Fitting a minibinder to an aromatic site on a Bacillota N-acetyltransferase

How can a small helical protein grip a surface crowded with tryptophans and tyrosines? Their broad rings offer nonpolar contact, but they also carry hydrogen-bonding groups and lie among charged side chains. That is the problem this Bacillota N-acetyltransferase poses for a 64-residue minibinder. All structures and binding effects here come from computation, with none measured in a laboratory.

Target sequence: MVLVTNTVISADPVSLEKELIEIYQRAYVSMPAYAYTERSEIEHYLKWLRRRAGEGFLLARVESQAVGFIAVDDHWKTWYGENVGAVHELVVDPRYQGRGIGRQLLRKGIQFLQDRGVRRIELWVGERNDKAHKFYRSEGFVDAGKWGKWVRMLKELW

Starting binder: SIREEIVKILKQSPGPTAYKRVMAYLKRKKLNLSQDDQDFVFEFIRFSDDDKEELADLILKRAQ

Folding the sequences together gives this model.
């Protein structure tokens, strides 16, 4: 299903790998401490994200251009042994920020998890990434711990 | 010690490379992680040096 935002539930054509790497790099240019910076590492990370997310890897497009993605995982096991949903990554090309694309991706990802029976979603946000932290709080996530430079956030679903 | 060697590997290499080397080292020491624990390590391996010591402790707690 494609929403007004041109979000497309993903296929993985080879040509998108370049676009997704570039989106990831641009999204973290101001916060490199929270991201991989080398291309081969980003490629490995994206492959891991796709494997974990499967159908939960959702792509946003504007006029056929990829502008963002989310990877949600409906079968993540926390280090505490709890089975939850996870948001492993959410990025939007900074050239397209301010259009609500991140919120639309997140809400679509949450809907995917709800449809799969997920009751609780976990994510981790960089402790100095105030914008993302405020964004997730506005979407119903609450602080639930910290590990190193990362803040754990949880959202209950019903 | 095994702990010290894991910390050394985690500090010497960037994320995916460190992950690969840690997994190879554990295999040589005949220590096993479940797939879930391997995926956990992969997700969290990009933490700071202080977090890498804590990550090494978690790996050893779960490895068998």
């Amino acid at each position: 299903m494609v929403l007004v935002t041109n979000t497309v539930i993903s296929a993985d054509p080879v040509s998108l790998e370049k676009e997704l790497i570039e989106i990831y790099q641009r999204a973290y240019v101001s916060m490199p401490a929270y991201a991989y910076t080398e291309r081969s590492e980003i490629e490995h990370y994206l492959k891991w994200l796709r494997r974990r997310a499967g159908e939960g890897f959702l792509l946003a497009r504007v006029e056929s251009q990829a502008v963002g993605f989310i990877a949600v995982d409906d079968h993540w096991k926390t280090w505490y042994g709890e089975n939850v949903g996870a948001v492993h990554e959410l990025v939007v090309d900074p050239r397209y920020q301010g259009r609500g694309i991140g919120r639309q991706l997140l809400r679509k990802g949450i809907q995917f998890l709800q449809d799969r029976g997920v009751r609780r979603i976990e994510l981790w946000v960089g402790e100095r990434n105030d914008k993302a932290h405020k964004f997730y709080r506005s979407e119903g996530f609450v602080d639930a711990g910290k590990w190193g430079k990362w803040v754990r956030m949880l959202k209950e679903l019903w | 010690s095994i702990r010290e060697e894991i910390v050394k590997i985690l500090k010497q290499s960037p994320g995916p490379t460190a992950y690969k080397r840690v997994m190879a080292y554990l295999k040589r020491k005949k220590l096993n992680l479940s797939q879930d624990d391997q995926d956990f390590v992969f997700e969290f391996i990009r933490f700071s040096d202080d977090d890498k010591e804590e990550l090494a402790d978690l790996i050893l707690k779960r490895a068998q």

The starting binder is the first lead, and meets the target mainly through its third helix, with help from the second and fourth. Each round makes swaps in the current lead and is compared with it.

1. Do Q to E at position 35, D to Q at 39 and L to W at 55 strengthen binding? No, predicted binding is far weaker. The variant has no reliable bound structure. In the lead, binder D39 in the third helix forms salt bridges with target R51 and R52 and a hydrogen bond with W48, while binder Q35 and L55 only graze the target. Losing that negative charge is a plausible cause, though the swaps cannot be separated.

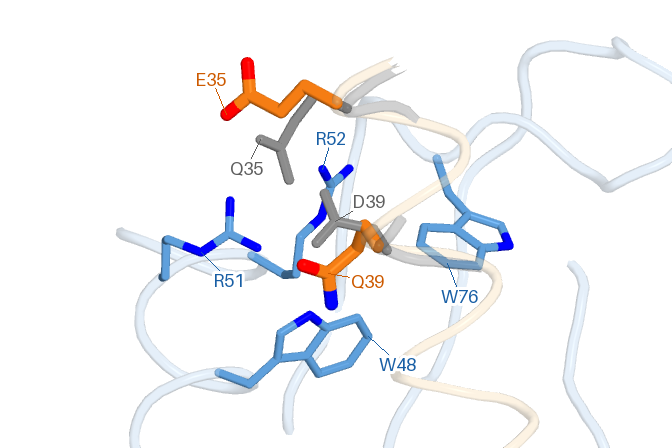
D to Q at 39 and Q to E at 35, overlaid on the earlier pose near target W48, R51 and R52, with old side chains gray, new ones orange and target residues blue. Throughout, dashed lines are the polar contacts of just the one model drawn; the text counts only contacts that most of the models share.

2. Do P to H at position 14, D to M at 39 and D to S at 51 hurt or help? They are predicted to hurt badly. Again no dependable pose emerges. Binder loop residues 14 and 51 had only marginal contacts, so suspicion falls on 39, where methionine cannot pair with the target's arginines.

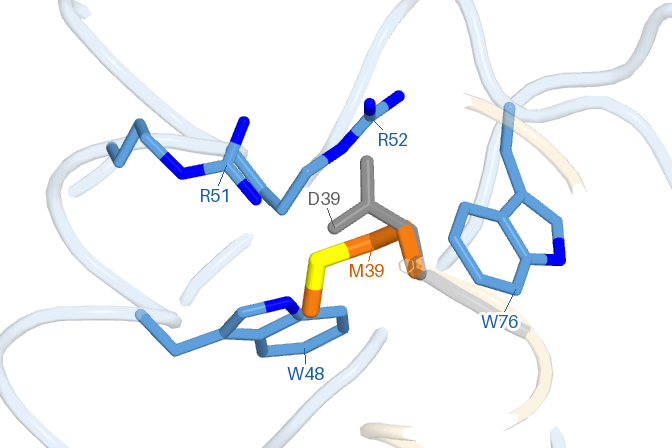
D to M at 39, overlaid on the earlier pose near target W48, R51 and R52.

3. Do F to Y at position 42 and E to A at 43 reduce affinity? No, predicted affinity rises. Binder Y42 keeps the ring contacts with target H44, Y45 and W48, and adds hydrogen bonds to H44 and the Y45 backbone. Binder A43 still touches target W48 and W76, without bringing a charge against their rings. Either third-helix swap could be responsible, and both enter the new lead.

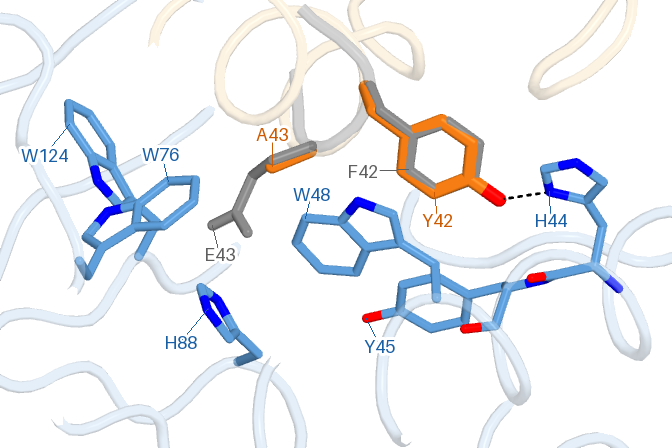
F to Y at 42 and E to A at 43, with target H44, Y45, W48 and W76.

4. Do G to N at position 15, F to V at 40 and S to Y at 48 strengthen binding? No, predicted binding stays about the same. Binder V40 reaches target W76 as well as W79, and binder Y48, in a loop, lies against and hydrogen-bonds to target W147. Binder N15 remains peripheral. Meanwhile binder P16 loses target Y36 and binder E54 stops resting on W147, so gains and losses may cancel. The lead is unchanged.

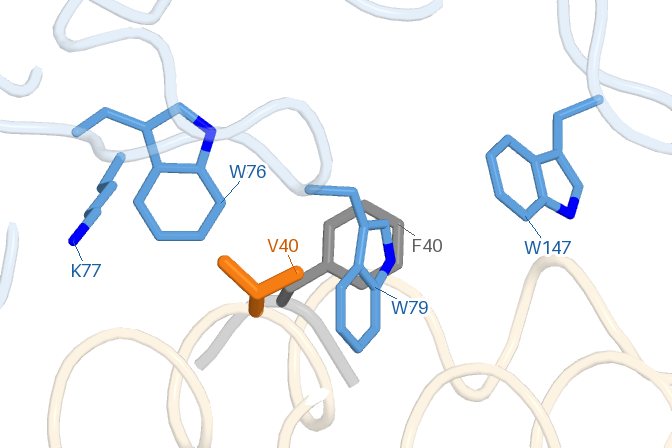
F to V at 40, with target W76, K77 and W79.

5. Does R to K at position 46 hurt or help? Neither, by prediction. The binder's lysine keeps the arginine's contact with target Y36, and adds a hydrogen bond to Y45 and a salt bridge with E89. These may only repay the cost of taking a charge out of water. Either long, positive side chain seems acceptable, and arginine stays.

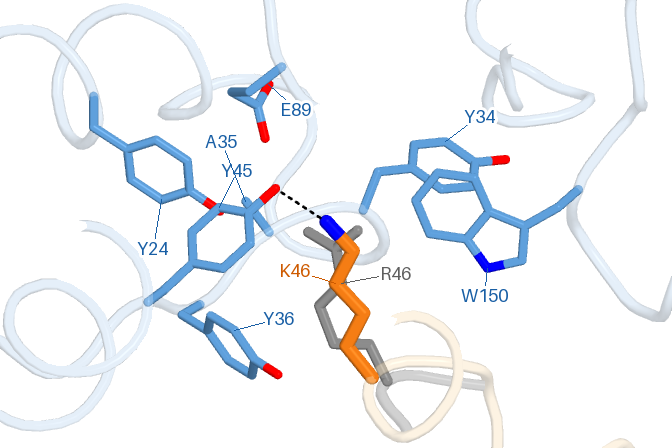
R to K at 46, with target Y36, Y45 and E89.

6. Does Y to K at position 42 reduce affinity? Yes, predicted affinity drops sharply. No trustworthy complex is found. This lone swap shows how much rests on binder Y42: a flexible, charged lysine presumably cannot replace a flat ring nestled among target H44, Y45 and W48.

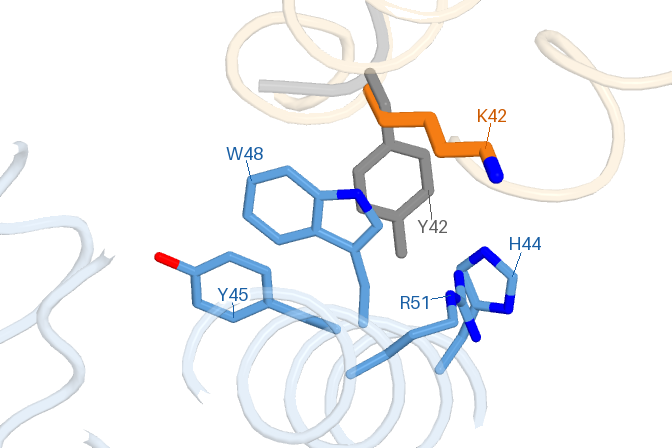
Y to K at 42, with target H44, Y45 and W48.

7. Does D to G at position 36 strengthen binding? No, predicted binding gets weaker. Binder D36 only brushes target K77, and glycine has no lasting contact, although binder F40 gains target W76 and T78. The contacts explain little. Glycine may loosen the third helix, or the acid may have offered some attraction to K77.

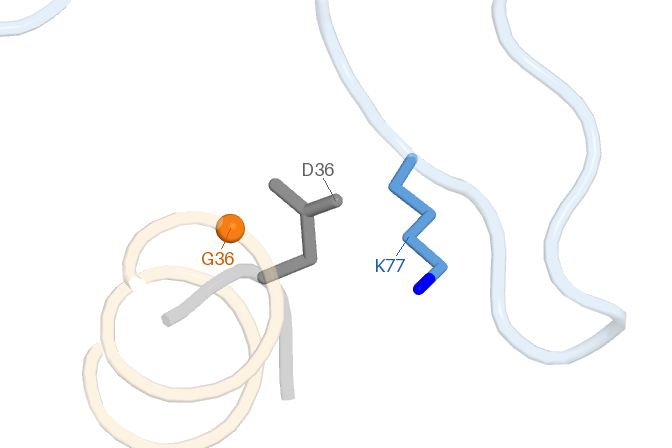
D to G at 36, with target K77.

8. Do P to R at position 14, D to I at 39 and L to F at 58 hurt or help? They are predicted to hurt. Binder R14 gains a salt bridge with target E41, and binder F58 meets target W79 as leucine did. Binder I39 touches target R52 and W76 but gives up the salt bridge with R52 and the hydrogen bond to W48. That loss probably outweighs the new charge pair.

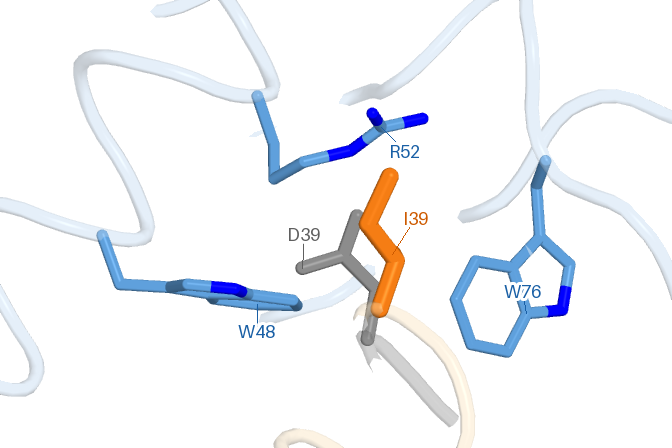
D to I at 39, with target W48, R52 and W76.

9. Do Y to F at position 42 and R to Y at 46 reduce affinity? Yes, affinity is predicted to fall. Binder F42 keeps its ring contacts but loses the hydrogen bonds to target H44 and Y45. Binder Y46 rests against target A35 and Y36 and hydrogen-bonds to the A35 backbone. The result fits a useful hydroxyl at 42, but the lost charge at 46 could also matter.

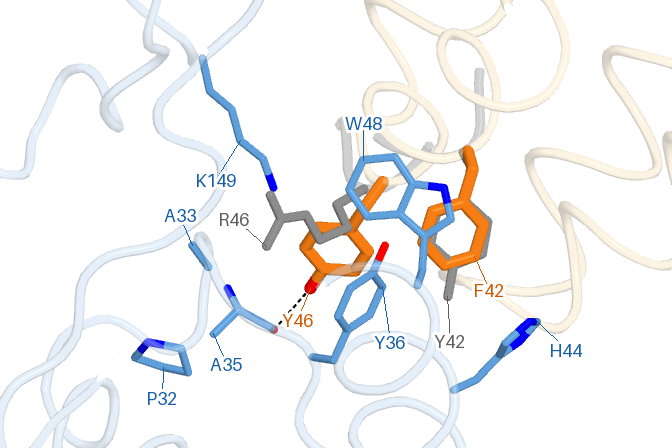
R to Y at 46 and Y to F at 42, with target A35, Y36, H44 and W48.

10. Does R to E at position 62 strengthen binding? No, predicted binding is about level. Binder R62, in the fourth helix, hydrogen-bonds to the backbone of target W79, whereas glutamate finds no steady partner. That bond appears dispensable, perhaps because water can replace it. The lead keeps arginine.

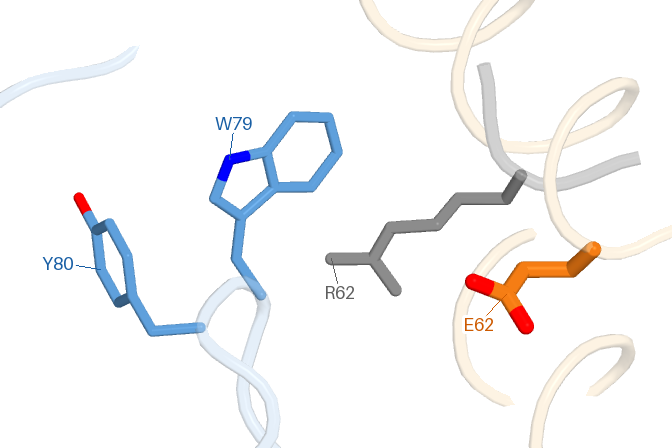
R to E at 62, with target W79 and Y80.

11. Do I to T at position 45, L to R at 55 and L to Y at 58 hurt or help? The prediction is that they hurt greatly. Binder R55 loses the leucine's contact with target W147. Binder Y58 still meets target W79, and T45 stays marginal. All three swaps add polarity, which may spoil both the interface and the packing between the binder's own helices.

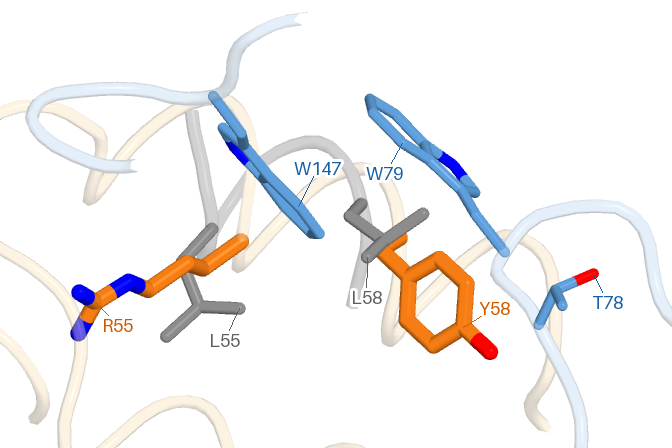
L to Y at 58 and L to R at 55, with target W79 and W147.

12. Do G to I at position 15 and D to F at 39 reduce affinity? Yes, the predicted loss is large. The variant has no credible placement on the target. Phenylalanine removes the binder's acid beside target R52 and W48, echoing the earlier swaps at 39. Isoleucine could also crowd the second helix where the binder's glycine skims target Y36 and E41.

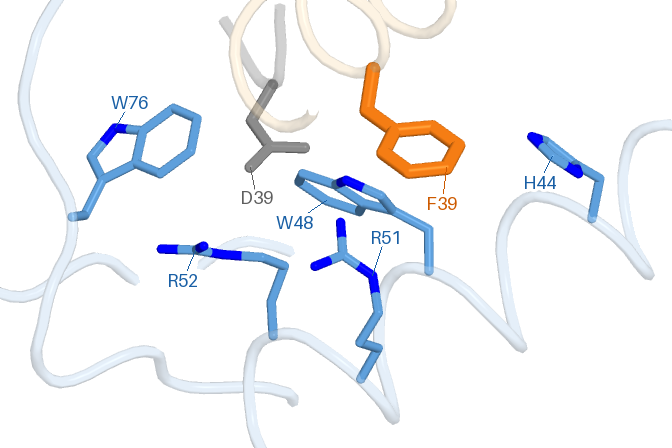
D to F at 39, with target W48, R51 and R52.

13. Do R to I at position 46, F to M at 47 and L to M at 58 strengthen binding? No, predicted binding is much weaker. Binder I46 touches target Y36 and Y45 but carries no charge. Binder M47 trades target W147 for W124, keeps W150 and forms a backbone hydrogen bond with it. Binder M58 stays on target W79, while binder E54 slips off W147. These shifts do not clearly explain so large a drop.

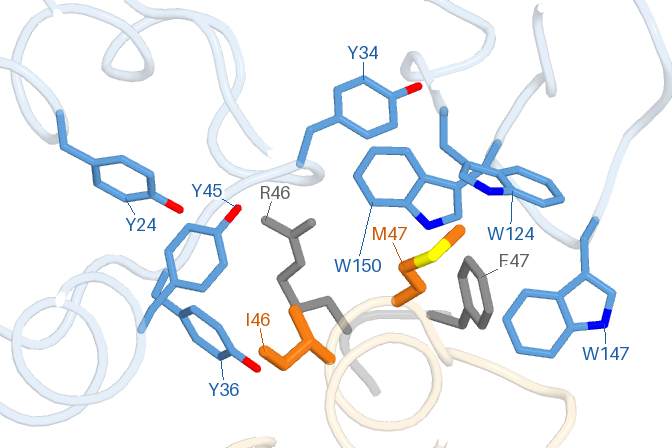
R to I at 46 and F to M at 47, with target Y36, Y45, W124, W147 and W150.

14. Do F to L at position 40, F to M at 47 and D to S at 49 hurt or help? They are predicted to help greatly. Binder L40 spreads across target W76, T78 and W79, where phenylalanine met only W79. Binder M47 keeps target W147 and W150, adding W124 and a backbone hydrogen bond to W150. Binder F44 gains W79, while loop position 49 has no steady contact before or after. Flexible aliphatic chains may fit these tryptophans better than rigid rings, but M47 also appeared in round 13, so no swap earns the credit alone. All three pass into the lead.

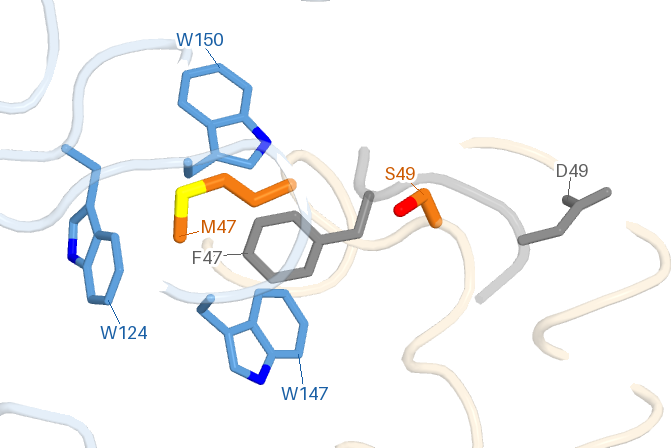
F to M at 47 and D to S at 49, with target W124, W147 and W150.

15. Does D to S at position 51 reduce affinity? No, predicted affinity holds steady. Serine in this binder loop touches target W147 as aspartate did, though binder M47 loses its backbone hydrogen bond to target W150. The charge at 51 seems unimportant, which suggests this swap was not the trouble in round 2. It is not kept.

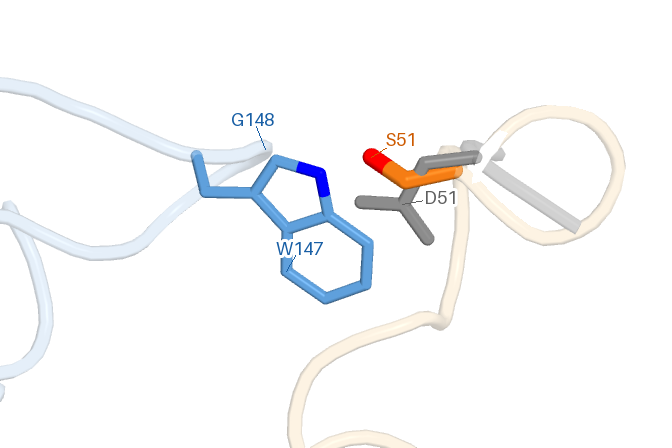
D to S at 51, with target W147 and G148.

16. Does D to M at position 51 strengthen binding? Yes, predicted binding is stronger. Binder M51 covers target W147 and extends to G148. Binder L40 gains target K77 and binder R62 settles against target W79, although binder E54 loses its hydrogen bond to W147. Since serine made no difference, the benefit probably comes from added nonpolar surface more than from removing the charge. M51 joins the lead.

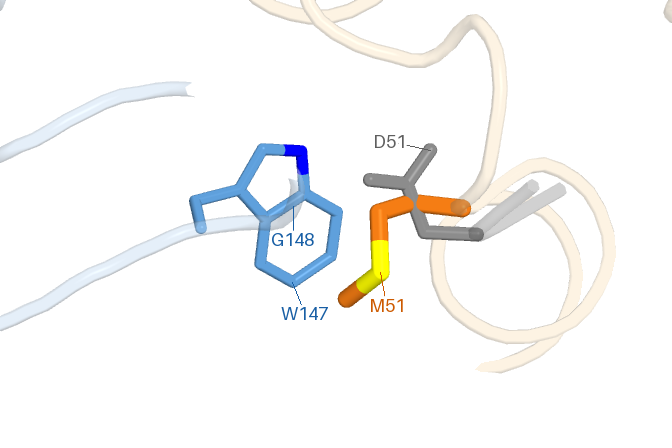
D to M at 51, with target W147 and G148.

17. Does A to Y at position 43 hurt or help? Neither, in the prediction. Binder Y43 keeps target W48 and W76, reaches H88 and hydrogen-bonds to its backbone. However, neighbouring binder Y42 loses its packing against target Y45, which may offset the gain. Alanine stays.

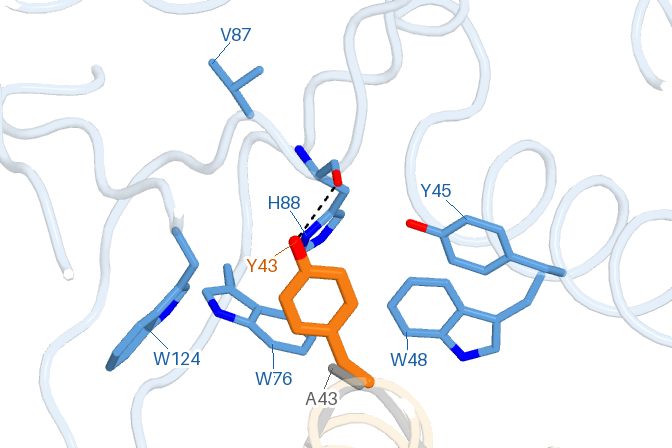
A to Y at 43, with target Y45, W48, W76 and H88.

The best design is the one from round 16, carrying L40, Y42, A43, M47, S49 and M51. It is predicted to bind far better than the start, and its interface is modelled with confidence.

Final binder: SIREEIVKILKQSPGPTAYKRVMAYLKRKKLNLSQDDQDLVYAFIRMSSDMKEELADLILKRAQ

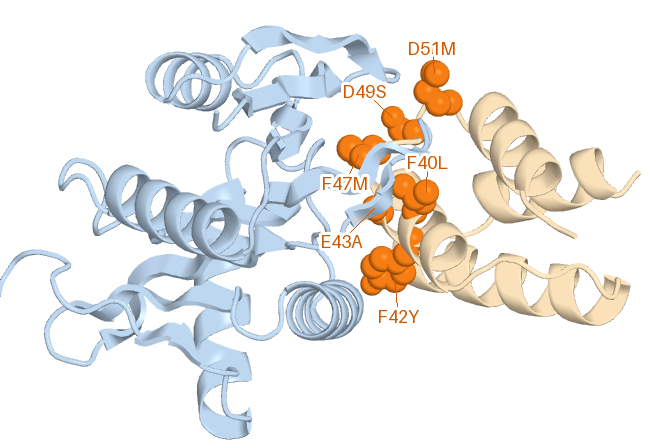
The whole final complex, with the target pale blue, the binder pale orange and side chains that differ from the start as orange spheres.

What does this target want? The predictions favor a third helix that holds aspartate at 39, facing target R51, R52 and W48, and tyrosine at 42, among target H44, Y45 and W48. They favor nonpolar cover for the target's other tryptophans: binder L40 against W76 and W79, F44 and M47 around W124 and W147, M51 over W147, and leucines at 55 and 58 beside W147 and W79. Binder position 46 takes arginine or lysine near target Y36, position 43 accepts alanine or tyrosine, and position 62 tolerates a charge reversal.

The predictions argue most directly against lysine at binder position 42 and glycine at 36. Every variant that replaces D39, removes the positive charge at 46 or alters L58 also fares worse, though always with other swaps present. Extra hydrogen bonds or salt bridges do not by themselves assure a predicted gain, so the favored course is to keep the polar anchors at 39 and 42 and fit nonpolar side chains closely to the tryptophans.